# Tuning a minibinder against a HicB family antitoxin

The surface this binder covers has a helical side, where hydrophobic residues sit among acidic ones, and a side made of strands bearing aromatic rings, with a proline and glycine loop nearby. It belongs to a HicB family antitoxin from a Paenibacillaceae toxin-antitoxin system, and the sequence may represent just one domain.

Target sequence: MNEPIKDLEYYMNLPYTTSIQKVENDAAPYFFAKIEELPGCHTDGRTQIEALQELEEIKRDYLEIKLEAGVEIPEPNDLPSGKLLLRLPKSLHKQILQDAQKESTSVNQLIVYRLARQTGYEEAVHNAD

Starting binder, 63 residues: ESLRSKFLRFIEKQLARLKRRNPEAYNRVSPLYNAFVASIDDSDIRFYARFFLFDLLDELLLR

Here is the predicted structure of the unmutated complex.
């Protein structure tokens, strides 16, 4: 057996990242808890303990639905999607459009290049998953 | 219990939480969900909207 069977128990035992934060507003404060790698897998509670206990139930329901639907389930080891939304000052947005035109490239490619250069990112040799 | 029933119950739980935490976002999302549920002929639409709605809920609830 070279690959594990990916059933509910498999996913429940993966090292997903749980986050919790206190949310304060005009009403009574509450705690928001989520599984970072599972979009929509979240809940709230009046205490941290309540939120985490409910999150466990929500996680189980979430996984059961996706498994029964035959839908791909993100795993903690998966790379991010590579998609993000940027909000830019209008003048910076204009400058980037002008720069992309001068360099005969797309705005997306220019942003990726400049971020990679500034952070020191290089495309790594592909590793086994 | 059917997959559709499980899915709708799950989404309704999440929408109830959104309504409590961010009523304005709930008011924008609720009609889209209601139109989605009313579409009984297209399970692919329900599947696709489920992924989109989950992503949107995460963004709204963290802000």

All structures and outcomes here are computed, not measured. The binder meets the target through its first and third helices. Each design mutates the best sequence so far, called the template, and is compared with it.

## 1. R21K

Arg21, on the binder's first helix, rests against target Tyr30 and forms a salt bridge with target Asp44. The modelled interface after R21K is plausibly as stable as before, so the template stays.

Lysine keeps both the ring contact and the salt bridge, which suggests that either positive side chain can serve here.

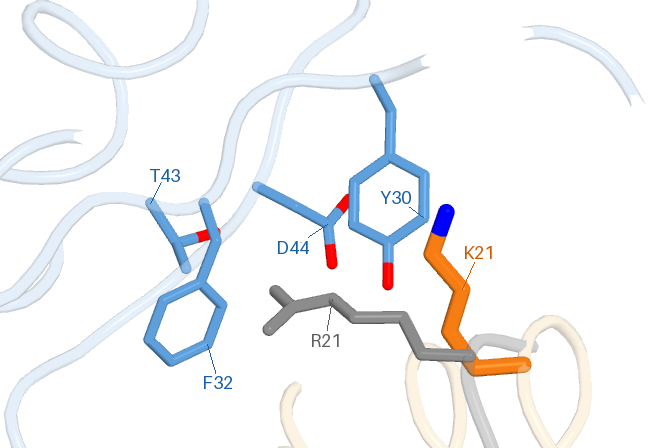
R21K beside target Tyr30, Phe32, Thr43 and Asp44, with the old side chain gray, the new one orange and target residues blue. Here and below, any dashes link polar atoms that lie close in one sampled model; the description keeps to bonds found in a majority of the models.

## 2. F47L+L61I

On the binder's third helix, Phe47 has no lasting target contact, while Leu61 lies against target Phe32 and His42. Once F47L+L61I is made, the predicted interaction is about the same, and neither mutation is kept.

Isoleucine reaches the same rings, as one might expect from a hydrophobic side chain of equal size.

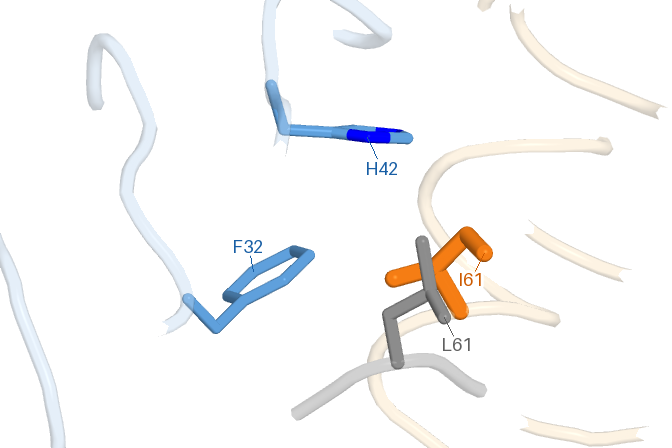
L61I with target Phe32 and His42.

## 3. F54T

Binder Phe54, on the third helix, touches Gly40 in the target's loop and Tyr62 on its helix. Per the model, F54T probably leaves recognition of the target intact. The template is unchanged.

Threonine holds on to Gly40 but loses Tyr62. Meanwhile, binder Arg17 gains contacts with target His42 and Asp44, which may offset the missing ring.

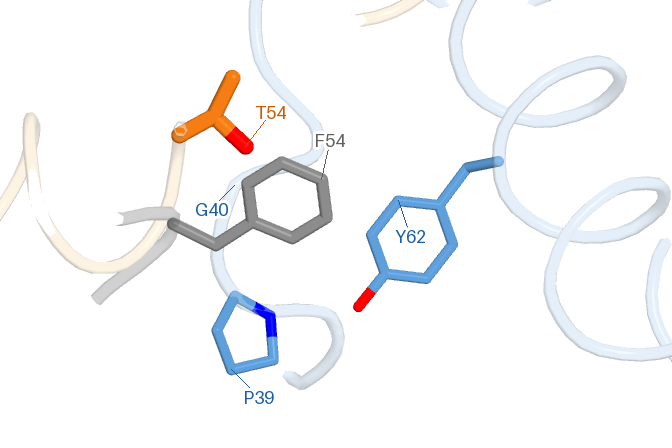
F54T with target Pro39, Gly40 and Tyr62.

## 4. R17W

Arg17, on the binder's first helix, hydrogen-bonds to the target's Thr43, leans on its Ile58 and pairs with its Glu54. R17W is predicted to have essentially no effect and is set aside.

Tryptophan spreads across target Phe32, His42, Thr43 and Asp44, hydrogen-bonding to the last. Giving up the helix contacts for broader coverage of the strands appears to be an even trade.

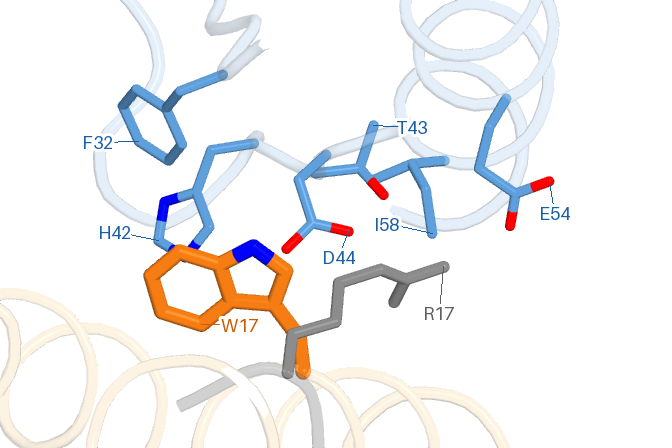
R17W with target Phe32, His42, Thr43, Asp44, Glu54 and Ile58.

## 5. L61Q

This mutation puts a polar amide where binder Leu61 meets target Phe32 and His42. In the prediction, L61Q renders the binder no more or less sticky, and the template stands.

Glutamine touches His42 but not Phe32, so a large hydrophobic side chain seems unnecessary here.

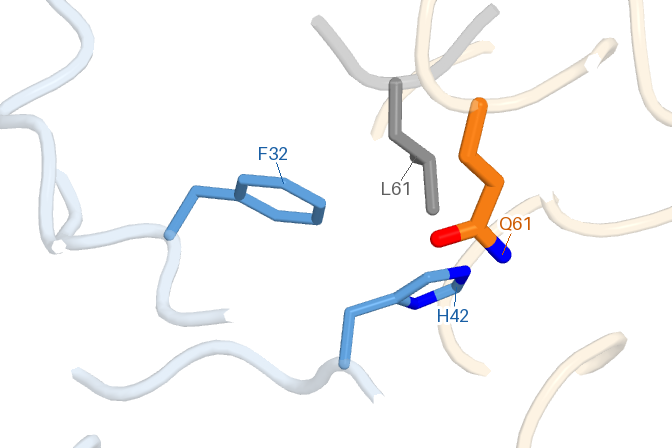
L61Q with target Phe32 and His42.

## 6. L3N+K13I

On the binder's first helix, Leu3 nestles against target Ile65, Glu68 and Ala69, and Lys13 forms a salt bridge with target Asp61. Here L3N+K13I sharply lowers predicted binding, and the pair is dropped.

No reliable bound arrangement emerges, so there are no new contacts to read. Asparagine may suit the greasy patch poorly, and isoleucine cannot form a salt bridge, but either or both could be responsible.

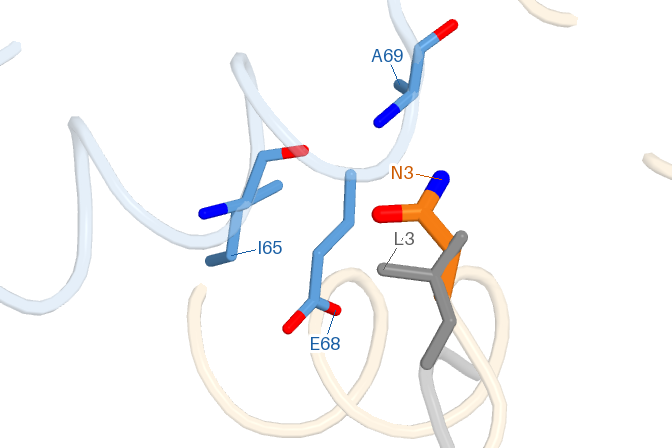
L3N with target Ile65, Glu68 and Ala69.

## 7. R17V+R21K

Binder Arg17 reaches target Thr43, Glu54 and Ile58, while binder Arg21 meets target Tyr30 and Asp44. The modelled interface after R17V+R21K is plausibly more stable, and this design becomes the template.

Val17 sits against target Phe32, Thr43 and Asp44, and Lys21 now lies on that same Phe32. Since R21K alone is neutral, valine probably makes the difference, at least in lysine's company. Its compact shape may fit the strands better than arginine or tryptophan.

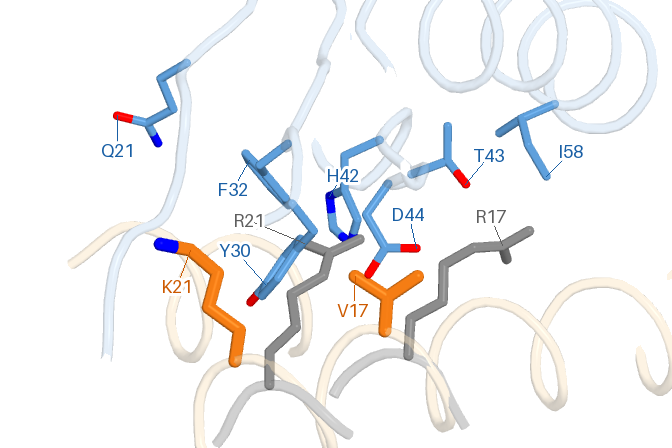
R17V+R21K with target residues including Tyr30, Phe32, Thr43 and Asp44.

## 8. K6R+F7L

Early in the binder's first helix, Lys6 pairs with target Glu68 and Phe7 only grazes target Ile65. Once K6R+F7L is made, the predicted interaction is undermined, so the template stays.

Arg6 forms salt bridges with target Glu64 and Glu68, while Leu7 still just brushes Ile65. These contacts do not explain the decline, but they show that extra charge pairing is no guarantee of a better design.

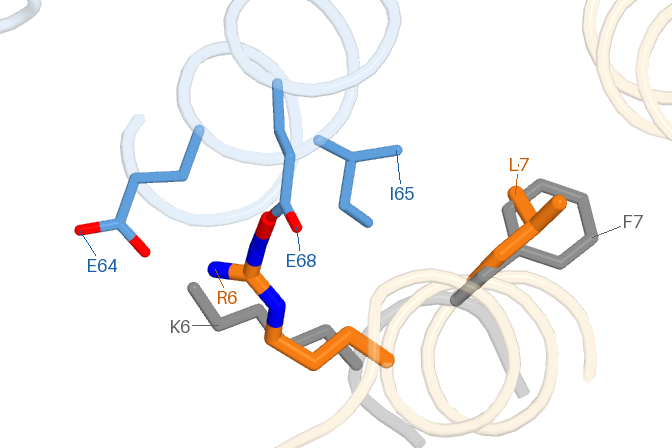
K6R+F7L with target Glu64, Ile65 and Glu68.

## 9. R20M+Y48L

Arg20, on the binder's first helix, forms a salt bridge with target Asp44. Tyr48, on its third, makes no consistent target contact. Per the model, R20M+Y48L probably enhances recognition of the target, and both mutations are carried forward.

Met20 settles against target Tyr30, while Leu48 remains off the interface. Binder Lys13 also leaves target Asp61 and meets target Ile58. Methionine's flexible, sulfur-containing chain suits aromatic rings, which could explain the gain, though an indirect effect of Y48L is possible too.

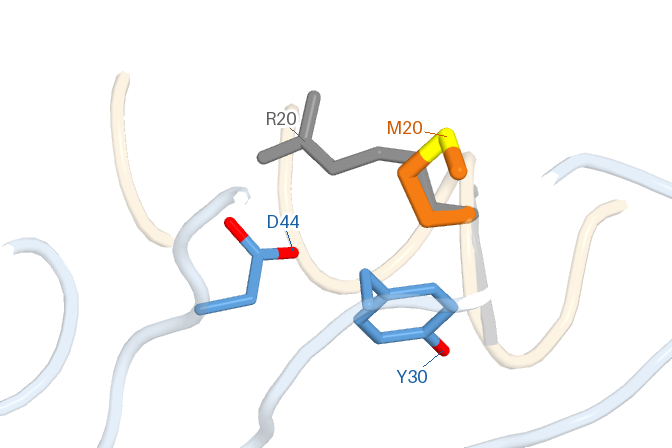
R20M with target Tyr30 and Asp44.

## 10. L61A

Binder Leu61, still against target Phe32 and His42, is trimmed to a methyl side chain. The predicted effect of L61A is favorable, making this the new template.

Alanine touches both rings, and binder Asp58 gains a salt bridge with target Lys34 and a hydrogen bond to the backbone of target Gly40. The designs with isoleucine or glutamine here are neutral on the starting template, so small size may be what helps, perhaps by letting the third helix sit closer.

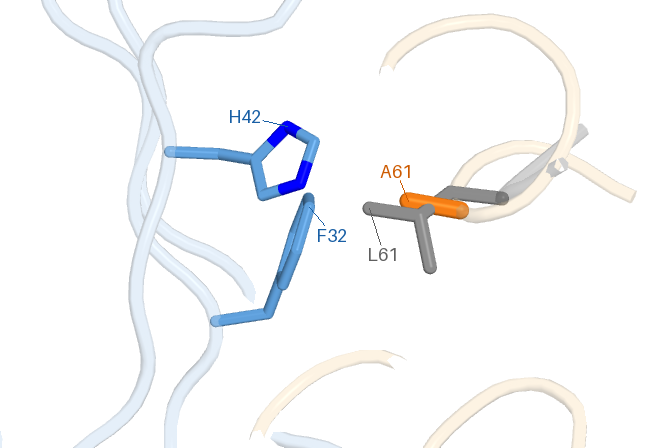
L61A with target Phe32 and His42.

## 11. K21M+D58Q

Binder Lys21 lies on target Phe32. Binder Asp58 pairs with the target's Lys34, touches its Pro39 and hydrogen-bonds to its Gly40 backbone. K21M+D58Q is expected to render the binder less sticky and is not kept.

Met21 reaches target Tyr30 and Phe32. Gln58 keeps the loop contacts but loses the salt bridge, and binder Val17 and Ala61 come off target Phe32. The lost charge is a plausible cause, although the two mutations cannot be separated.

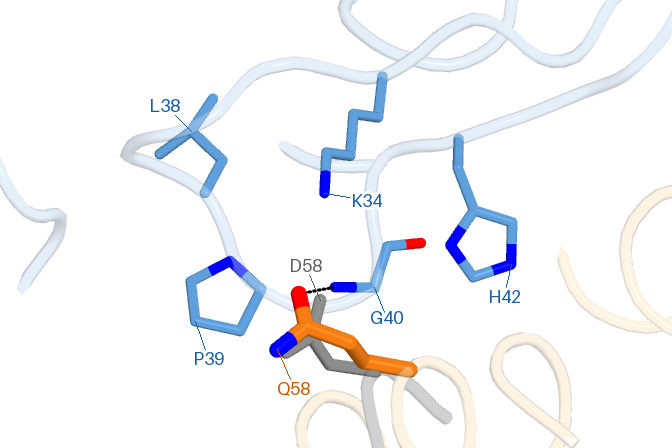
D58Q with target Lys34, Leu38, Pro39, Gly40 and His42.

## 12. F7L+L62N

Binder Phe7 skims target Ile65, and Leu62, at the end of the binder's third helix, has only glancing contact with target Phe32 and Lys34. Here F7L+L62N lowers predicted binding, leaving the template in place.

Leu7 presses on Ile65 and Asn62 hydrogen-bonds to Lys34. However, binder Arg9 loses its salt bridge with target Asp61, and binder Phe10 leaves target Ile58, hinting at a less favorable seat for the first helix.

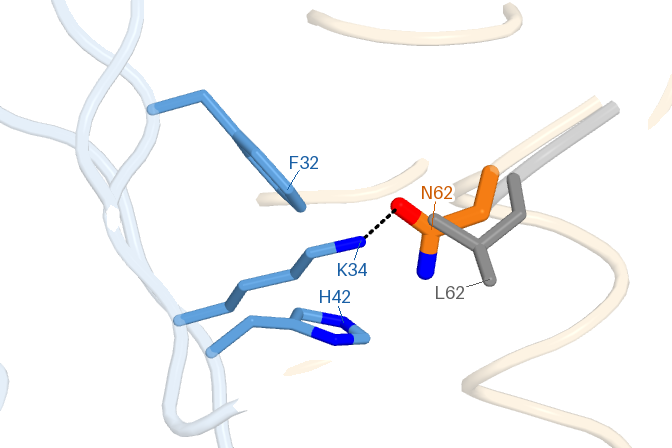
L62N with target Phe32, Lys34 and His42.

## 13. F7L

Now binder Phe7, with its faint contact to target Ile65, is mutated alone. The modelled interface after F7L is plausibly less stable, so phenylalanine stays.

Leucine makes fuller contact with Ile65, but its neighbors rearrange. Alongside some gains, binder Lys6 loses target Glu64 and binder Phe10 loses target Asp61. The ring may help position the first helix, and its removal could account for designs 8 and 12 as well.

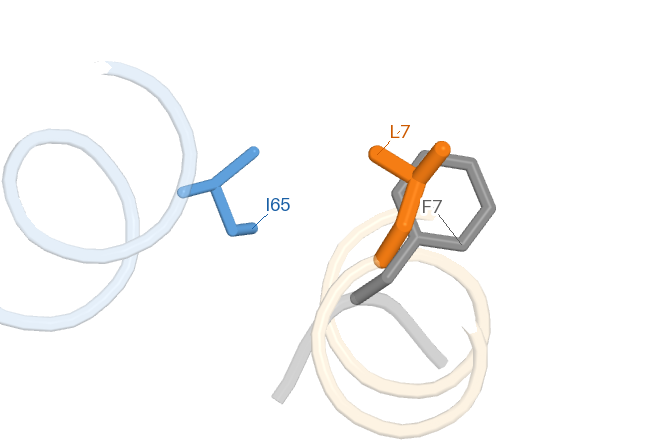
F7L with target Ile65.

## 14. F54L

In the current template, binder Phe54 lies against Tyr62, Ile65 and Lys66 on the target's helix. Once F54L is made, the predicted interaction is severely undermined, and the mutation is discarded.

Leucine makes only marginal contact with target Pro39, Gly40, Tyr62 and Lys66, and binder Asp58 loses its salt bridge. Threonine is tolerated in design 3, but there the ring it replaces has a different set of neighbors. Phenylalanine may matter more now that it sits along the target's helix.

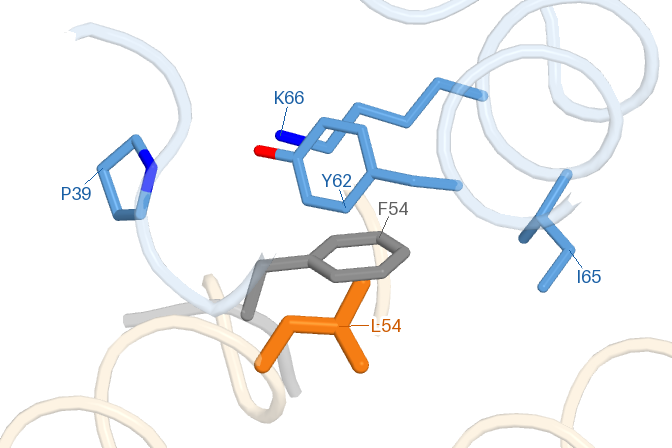
F54L with target Pro39, Tyr62, Ile65 and Lys66.

## 15. F7L+S39A

Binder Phe7 lightly brushes target Ile65, while Ser39, on the binder's second helix, has no persistent target contact. Per the model, F7L+S39A probably impairs recognition of the target by a wide margin. The template stands.

Leu7 again rests on Ile65, and Ala39 stays off the interface. The drop is larger than with F7L alone, suggesting an added cost from S39A that the contacts do not explain.

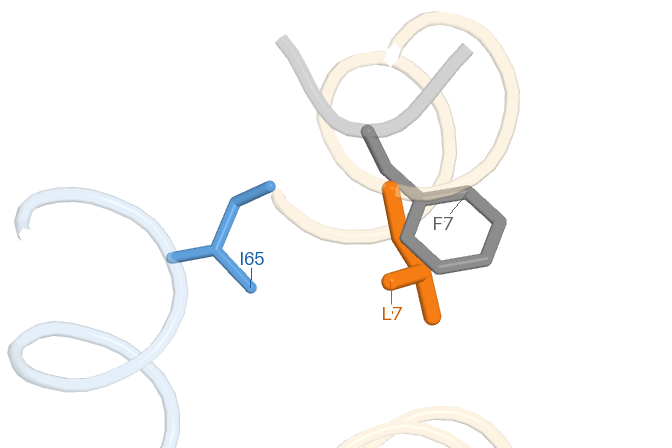
F7L with target Ile65.

## 16. R46V

Arg46, on the binder's third helix, hydrogen-bonds to the backbone of target Glu68 and touches target Ala69. R46V has essentially no predicted effect and is not adopted.

Valine keeps the Ala69 contact without the hydrogen bond, which suggests that this bond contributes little.

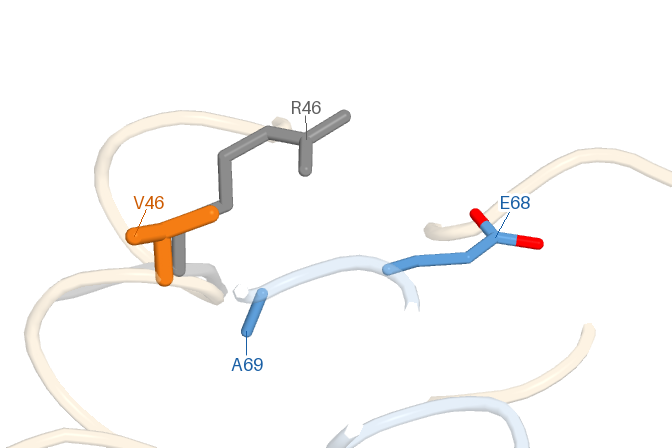
R46V with target Glu68 and Ala69.

## What this target wants from a binder

The best overall is design 10, which carries R17V+R20M+R21K+Y48L+L61A. It is predicted to bind far better than the starting sequence, and its interface is modelled with confidence.

Final sequence: ESLRSKFLRFIEKQLAVLKMKNPEAYNRVSPLYNAFVASIDDSDIRFLARFFLFDLLDELALR

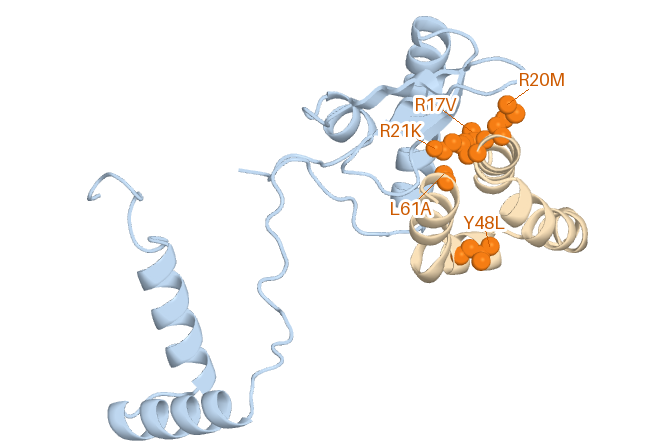
The final complex, with the target pale blue, the binder pale orange and side chains that differ from the start as orange spheres.

Along the target's helix, the predictions favor hydrophobic side chains bordered by positive charges. Binder Leu3, Phe10 and Phe54 gather around target Ile65, with both rings also touching target Tyr62. Binder Lys6 and Arg9 pair with target Glu68 and Asp61, while binder Lys13 reaches across to target Asp44. Binder Gln14 hydrogen-bonds to target His42, though its role, like those of Arg9 and Phe10, is inferred from contacts alone.

Over the target's strands, the predictions favor compact or flexible nonpolar residues: binder Val17 and Ala61 against target Phe32, and binder Met20, introduced together with Leu48, against target Tyr30. An acidic residue at binder position 58 appears to suit target Lys34 and the nearby loop. Binder position 46 accepts either arginine or valine.

The predictions argue against leucine at binder position 7 and, in the final setting, at position 54. They also disfavor L3N+K13I and K21M+D58Q as pairs, and S39A on top of F7L. As binder Phe7 illustrates, a residue can be worth keeping even when it scarcely meets the target.